Interviewer: How does an antibody grip a surface where acidic and basic side chains sit right beside greasy ones? That is the problem posed by this DUF2158 domain-containing protein from Nitrospinaceae.

The target sequence: MLCMKVKVGDCLYEPLSRNNGEVTQIINHPNGKLVTVRWRVDDFPPHDTEHFYSKLIKSIKKGELEYSPGPDNQPH

The starting antibody Fv: VH: QVQLQESGGGLVQPRGSLKLSCAASGFTFSDYVMNWVRQAPGKGLEWVARIRYKAYNYATYYADSVRDRFTISRDDSQSMLYLQMNNLKTEDTGIYYCVRGMGEDLKEYWGQGTTLTVSS VL: DIQLTQSPSSLAVSAGEKVTMNCKSSQNILGEHDDKNYLAWYRQKPGQSPKLLIYWASTRASGVPDRFTGSGSGTDFTLTISSVQAEDLAVYYCKQQFNLSTFGGGTKLEIK

Predicted structure:
């Protein structure tokens, strides 16, 4: 069974917009973990969004976001 | 001060080829997404092509109207942006602008343009 | 390609009047995961290169007067000039960059 665990430094890609994101922070919150993503979009300044961890995982499982480990989170 | 200077426009016959250049200065060229935008005489703006920088493997994107005929490229060591244009058509006539997207300075820069005329 | 339709194609107003112009996208350009509208507005004065006015649908670019206001979301966007000045004589373009980039056809603003 493959378990998905999103970590700081991991990368996100949104195929519809070709937008690239990096997970910059994960913090505990009373209603669950909050994940901060920094998006880098062509021609526009970078910006941050916050997501509940569970909602982010659902978007990845639906294929709305593509997830890859960041450089420091690669398997040995 | 940021400067973008286009060159290489001129008069070309249909089905001909031409290469446009854009010399960039006043910023770290290798950190920016770059674009070509054109404007036919008396007409609106049309985005032509985009090239990303090294972190994105220099990915390129094209408008359907120029796909397979135009090639955007860059030389980061010389701070140059290029547009190779092949199989030119009369509808390619217009002013071609070099455009730097926004970065941390929250500013977008446009050159003054270079004019391409495709005519028999 | 995502198509942008601007309206009206032209209009004329007196200095000091309020102007509203519209841009409609053929598809939703609100980023589902970043909550940003991938829409910008440009002004092109006669004989000049275009200048960015608004990005992210509603954020004024550096140095742009606050009489320019961008609004809207999803598919319907508006540029408002609250008190038109003589130097606002120009063609105004919207641009999307949700997928590739596309400009609208422009709205020509004339001052009576």
């Amino acid at each position: 069974m493959l378990c998905m665990k999103v970590k700081v430094g991991d990368c996100l890609y949104e195929p519809l917009s070709r937008n690239n994101g990096e997970v910059t922070q994960i913090i505990n919150h009373p209603n669950g973990k909050l994940v901060t993503v920094r998006w880098r979009v062509d021609d526009f300044p970078p910006h941050d969004t916050e997501h509940f961890y569970s909602k982010l995982i659902k978007s990845i499982k639906k294929g709305e976001l593509e997830y890859s480990p960041g450089p420091d989170n690669q398997p040995h | 001060q940021v400067q973008l200077q286009e060159s290489g426009g001129g008069l070309v016959q249909p089905r001909g080829s031409l290469k446009l250049s854009c010399a960039a200065s006043g910023f770290t060229f290798s950190d920016y997404v770059m674009n070509w935008v054109r404007q036919a005489p008396g007409k609106g703006l049309e985005w032509v092509a985009r090239i990303r920088y090294k972190a994105y493997n220099y990915a390129t994107y094209y408008a359907d109207s120029v796909r397979d005929r135009f090639t955007i490229s860059r030389d980061d060591s010389q701070s140059m942006l290029y547009l190779q244009m092949n199989n030119l058509k009369t509808e390619d006539t217009g002013i071609y602008y070099c455009v730097r997207g926004m970065g941390e300075d929250l500013k977008e820069y446009w050159g003054q343009g270079t004019t391409l005329t495709v005519s028999s | 390609d995502i198509q942008l339709t601007q309206s009206p194609s032209s209009l004329a107003v007196s200095a000091g009047e309020k102007v509203t112009m519209n841009c409609k996208s053929s598809q939703n350009i609100l980023g589902e995961h970043d909550d940003k509208n991938y829409l910008a507005w440009y002004r092109q004065k006669p004989g000049q290169s275009p200048k960015l006015l608004i990005y992210w649908a509603s954020t004024r670019a550096s140095g742009v007067p606050d009489r320019f206001t961008g609004s809207g979301s999803g598919t319907d966007f508006t540029l408002t000039i609250s008190s038109v000045q003589a130097e606002d004589l120009a063609v105004y373009y919207c641009k999307q960059q949700f997928n590739l980039s596309t400009f609208g056809g422009g709205t020509k603003l004339e001052i009576k």

Designer: Every structure and binding outcome here is computed, and none is measured. Numbering runs sequentially along each chain. Binder residues are called heavy or light, and all others belong to the target. Both chains surround the target loop from V41 to P46, which pairs acidic D42 and D43 with hydrophobic F44. Nearby lie R18, N19 and an acidic patch at E14 and E64. The template is the best design so far.

Interviewer: Were the binder to carry heavy G101L + light Y38F, how would it fare against the template?

Designer: Likely worse, and the model cannot place this mutant with confidence. In the template, heavy G101 in CDR-H3 grazes D43, while light Y38 in CDR-L1 hydrogen-bonds to N19 and rests on V41. Added bulk or the missing hydroxyl could be responsible.

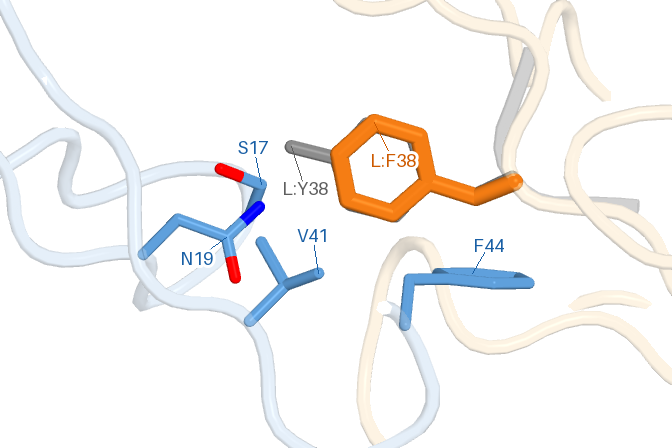
Light Y38F near target S17, N19, V41 and F44, with the old side chain gray, the new one orange and target residues blue. Each close-up shows one of several predicted models, with close polar atoms joined by dashes; the text goes by what most predictions agree on, which may be fewer bonds.

Interviewer: Would it bind better or worse after heavy G101H alone?

Designer: Worse, the prediction suggests. Histidine presses against D43, and neighboring heavy M102 loses its backbone hydrogen bond to that residue. A side chain here may disturb the close approach that glycine allows.

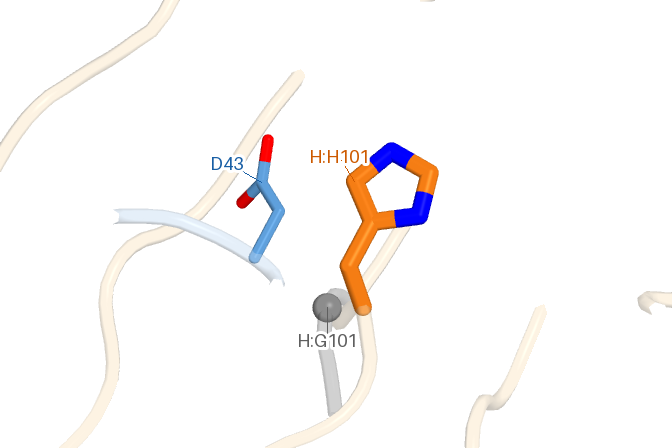
Heavy G101H beside target D43.

Interviewer: In the model, does light S101L tighten or loosen the complex?

Designer: Neither appreciably. This CDR-L3 position makes no lasting target contact as serine or leucine. Elsewhere, heavy R50 gains a salt bridge to D42 while light D34 loses its hydrogen bond to N19. The template stays.

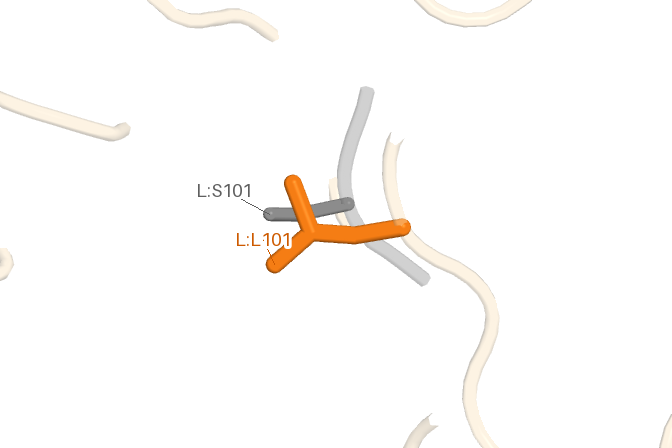
Light S101L, with no target residue close enough to draw.

Interviewer: How would heavy L106K + light E32R compare?

Designer: Likely better, so both mutations enter the template. In CDR-L1, light E32 sits near the like charge of E64, whereas arginine lies against E14 and L16. In CDR-H3, lysine keeps the leucine's contact with P45, and heavy R50 gains a salt bridge to D42. Relieving repulsion is a plausible explanation, but neither mutation is tested alone.

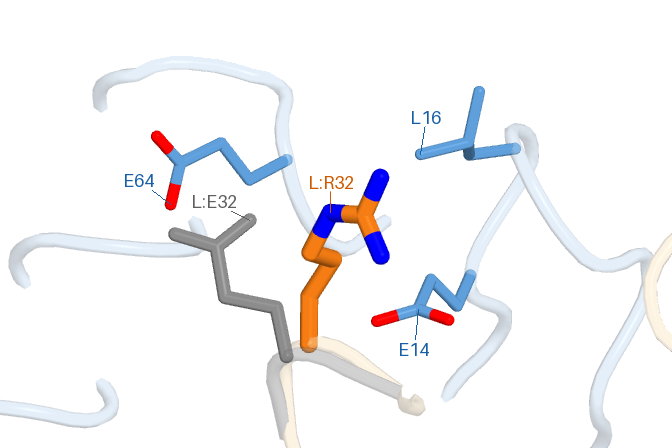
Light E32R with target E14, L16 and E64.

Interviewer: Is the antibody expected to bind better or worse after light L100R?

Designer: Neither; it should be similar. The CDR-L3 leucine leans on R18, and arginine puts a positive charge beside it instead. Light R32 gains a salt bridge to E64, perhaps offsetting that repulsion. The mutation is not kept.

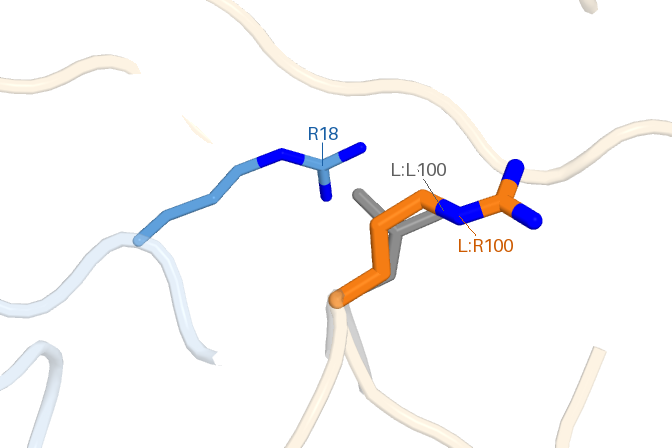
Light L100R beside target R18.

Interviewer: Does light Y38D tighten or loosen the modelled complex?

Designer: It loosens it. Tyrosine bonds to N19 and covers V41, while the shorter aspartate only brushes N19 and F44. Light D34 also loses its bond to N19. The position seems to need a long ring with a polar tip.

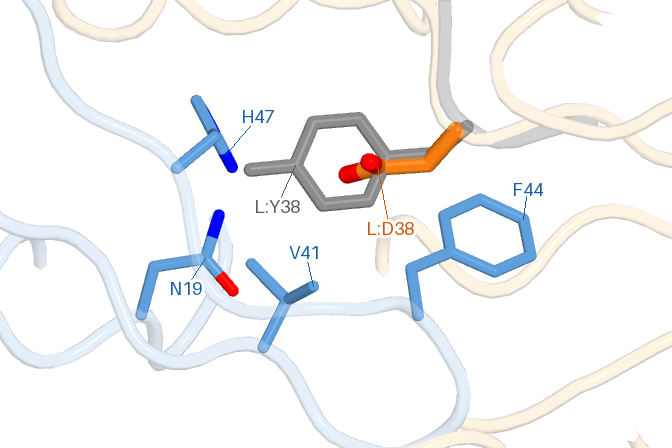
Light Y38D with target N19, V41, F44 and H47.

Interviewer: How would a mutant with light N99W fare?

Designer: Likely worse than the template. This CDR-L3 asparagine hydrogen-bonds to R18. Tryptophan lies against L16 and R18 without that bond, and heavy R50 loses its salt bridge to D42. Extra surface apparently cannot replace the polar interaction.

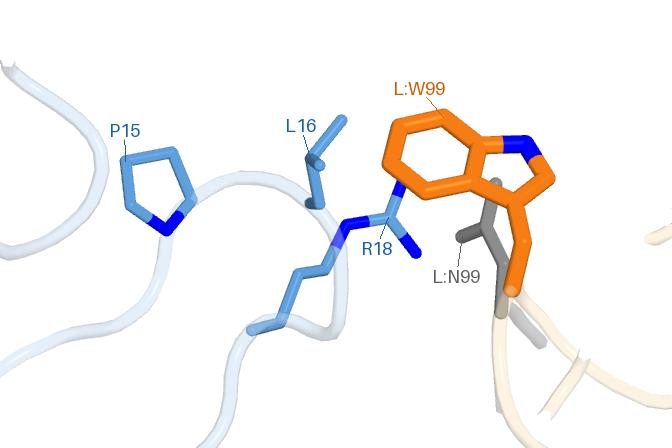
Light N99W with target P15, L16 and R18.

Interviewer: Would the antibody bind better or worse after heavy Y56M?

Designer: Better, by prediction, and the mutation joins the template. Both side chains touch N20 from CDR-H2, and the light chain actually gives up some contact with N19, W39 and S59. Flexible methionine may fit more easily, but the contacts do not explain the gain.

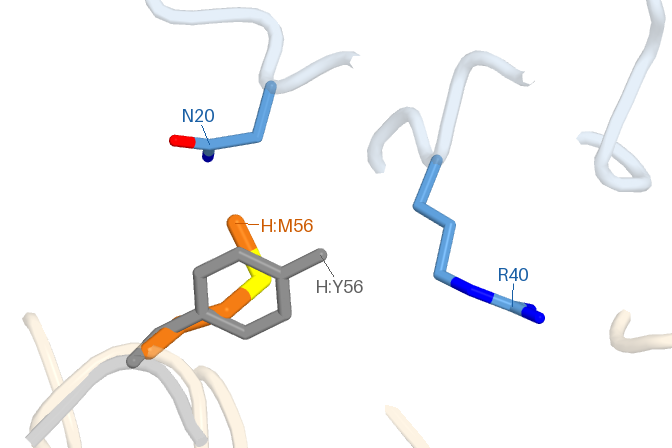
Heavy Y56M with target N20 and R40.

Interviewer: What do heavy M102F + light W56F do to the modelled complex?

Designer: They loosen it greatly. Heavy F102 still touches D43, F44 and P45, but lacks the methionine's backbone hydrogen bond to D43. In CDR-L2, the smaller light F56 keeps F44 and H47 but no longer reaches V41. Both flank the same target loop, and their effects cannot be separated.

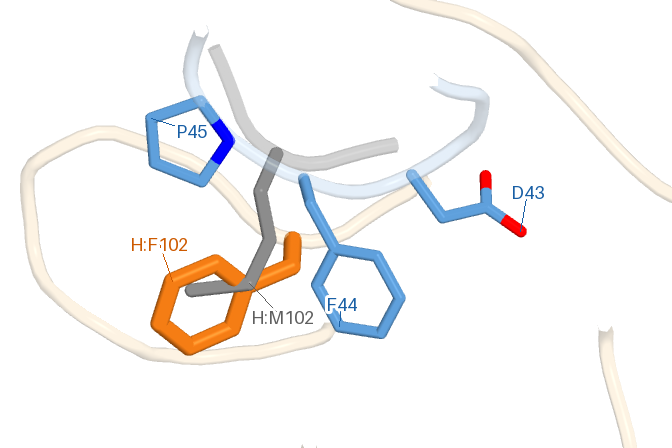
Heavy M102F with target D43, F44 and P45.

Interviewer: Where would heavy G101F stand against the template?

Designer: Likely below it. Where glycine skims D43, the ring pushes up against it. Heavy M102 shifts its backbone bond from D43 to F44 and stops packing against either. As with histidine, bulk here seems to displace its neighbor.

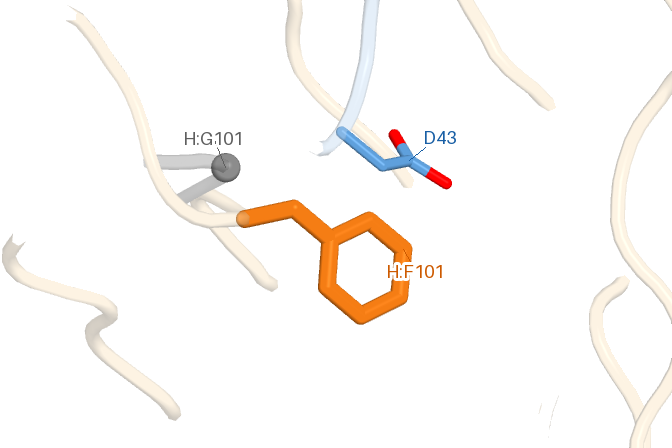
Heavy G101F beside target D43.

Interviewer: Better or worse after heavy G103L?

Designer: Neither, in the prediction. This CDR-H3 glycine only skirts P45 and P46, and leucine settles against P46. There appears to be room but no clear benefit, so glycine stays.

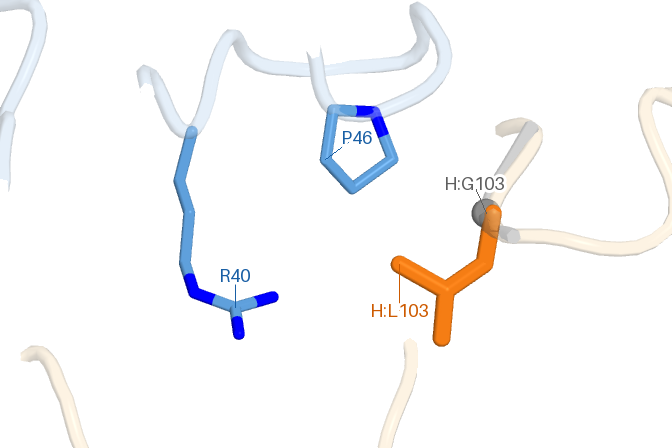
Heavy G103L with target R40 and P46.

Interviewer: Does heavy M102H tighten or loosen things in the model?

Designer: It loosens the complex. Histidine keeps the backbone bond to D43, adds a side-chain bond to that backbone and still touches F44 and P45. However, it no longer packs against D43, and heavy K106 leaves P45. A flexible, nonpolar chain may suit this spot better than a ring.

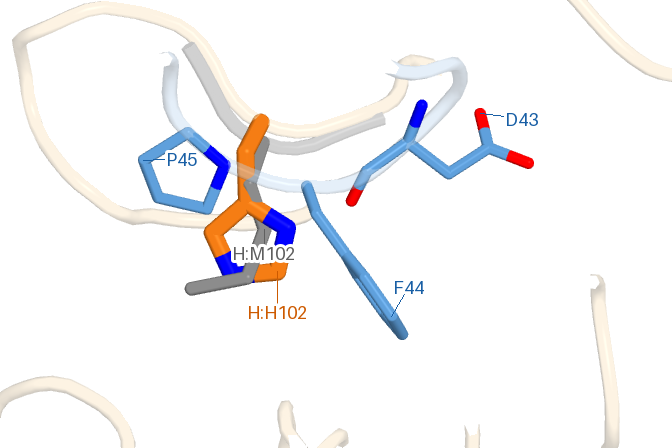
Heavy M102H with target D43, F44 and P45.

Interviewer: Were it to carry heavy R50F + light A40S, how would it fare?

Designer: Likely far worse. In CDR-H2, heavy R50 forms salt bridges with D42 and D43, while phenylalanine merely rests on D42. In CDR-L1, light A40 sits against F44, which serine hardly reaches. I suspect the lost charge pairing, though both mutations may contribute.

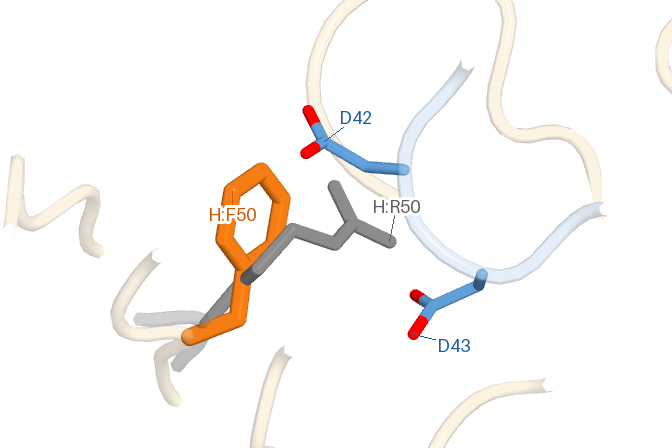
Heavy R50F with target D42 and D43.

Interviewer: Would it bind better or worse after light D34A?

Designer: Worse, according to the model. This CDR-L1 aspartate lies against H47 and hydrogen-bonds to it. Alanine touches W39 and bonds to H47 only through its backbone, while light A40 slips off F44. The carboxylate is probably the better partner for histidine.

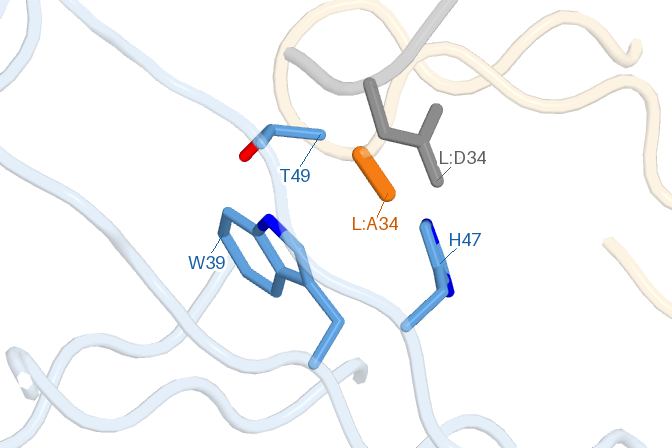
Light D34A with target W39, H47 and T49.

Interviewer: Is the computed complex tighter or looser with light S101N?

Designer: Looser. Serine and asparagine both just graze D43, and leucine is tolerated here. The contacts offer no clear reason.

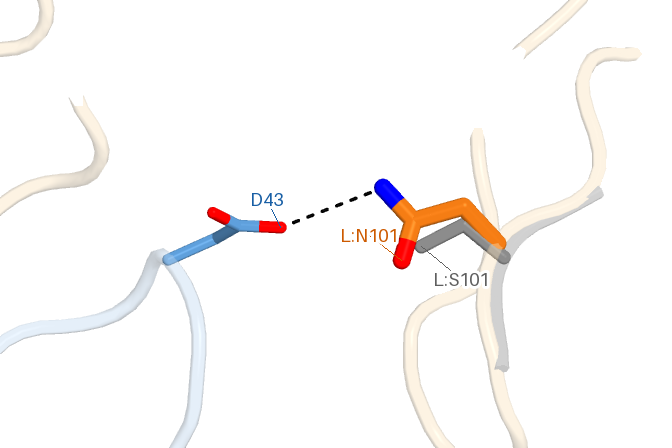
Light S101N beside target D43.

Interviewer: How would light N99L compare with the template?

Designer: Likely worse. Leucine gives up the hydrogen bond to R18 and scarcely meets L16 or R18. Tryptophan loses the same bond, which suggests that R18 needs a polar partner here.

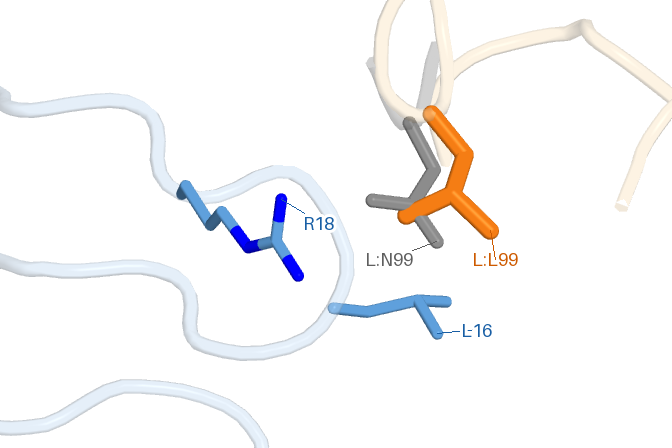
Light N99L with target L16 and R18.

Interviewer: Would the antibody bind better or worse after light Q97A?

Designer: Better, the model predicts, so the mutation is kept. In CDR-L3, alanine loses the glutamine's hydrogen bond to the D42 backbone but stays against F44. Light Y38 now reaches F44, light W56 trades V41 for P45, and light R32 pairs with E64. A smaller side chain may let the target loop settle more comfortably.

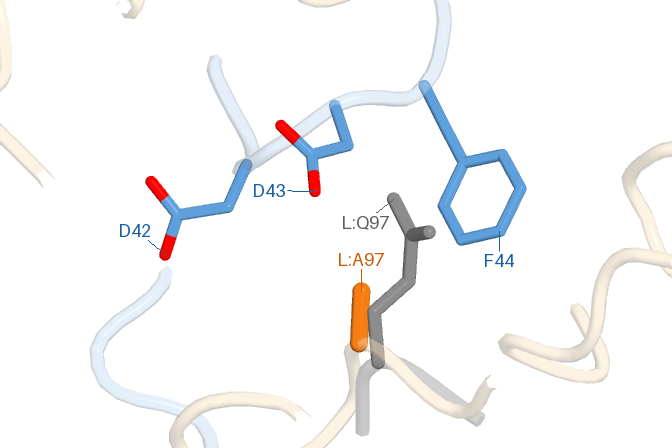
Light Q97A with target D42, D43 and F44.

Interviewer: Which design comes out best overall?

Designer: The one carrying heavy Y56M + heavy L106K + light E32R + light Q97A. It is predicted to bind far better than the start, with a confidently modelled interface. Heavy M56 now rests on R40 and V41, heavy E104 pairs with R38, and light K95 with D43.

Its sequence: VH: QVQLQESGGGLVQPRGSLKLSCAASGFTFSDYVMNWVRQAPGKGLEWVARIRYKAMNYATYYADSVRDRFTISRDDSQSMLYLQMNNLKTEDTGIYYCVRGMGEDKKEYWGQGTTLTVSS VL: DIQLTQSPSSLAVSAGEKVTMNCKSSQNILGRHDDKNYLAWYRQKPGQSPKLLIYWASTRASGVPDRFTGSGSGTDFTLTISSVQAEDLAVYYCKQAFNLSTFGGGTKLEIK

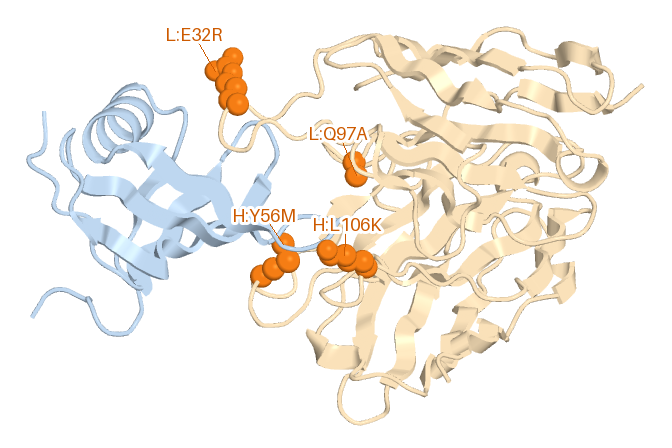
The whole final complex, with the target pale blue, the binder pale orange and side chains that differ from the start as orange spheres.

Interviewer: So what does this target want from a binder?

Designer: The predictions favor positive charge facing its acids: heavy R50, heavy R52 and light K95 around D42 and D43, and probably light R32 near E64. Around F44 and P45 they favor a nonpolar lining of heavy M102, light A40, light Y55 and light W56, with a small residue at light 97. They also favor methionine at heavy 56 and specific polar partners: light Y38 for N19, light N99 for R18 and light D34 for H47.

They argue against bulk at heavy 101, rings at heavy 102, and trading those polar partners or heavy R50 for hydrophobic side chains. Added contact alone is no guide, since the modelled fit around the target loop seems to matter more.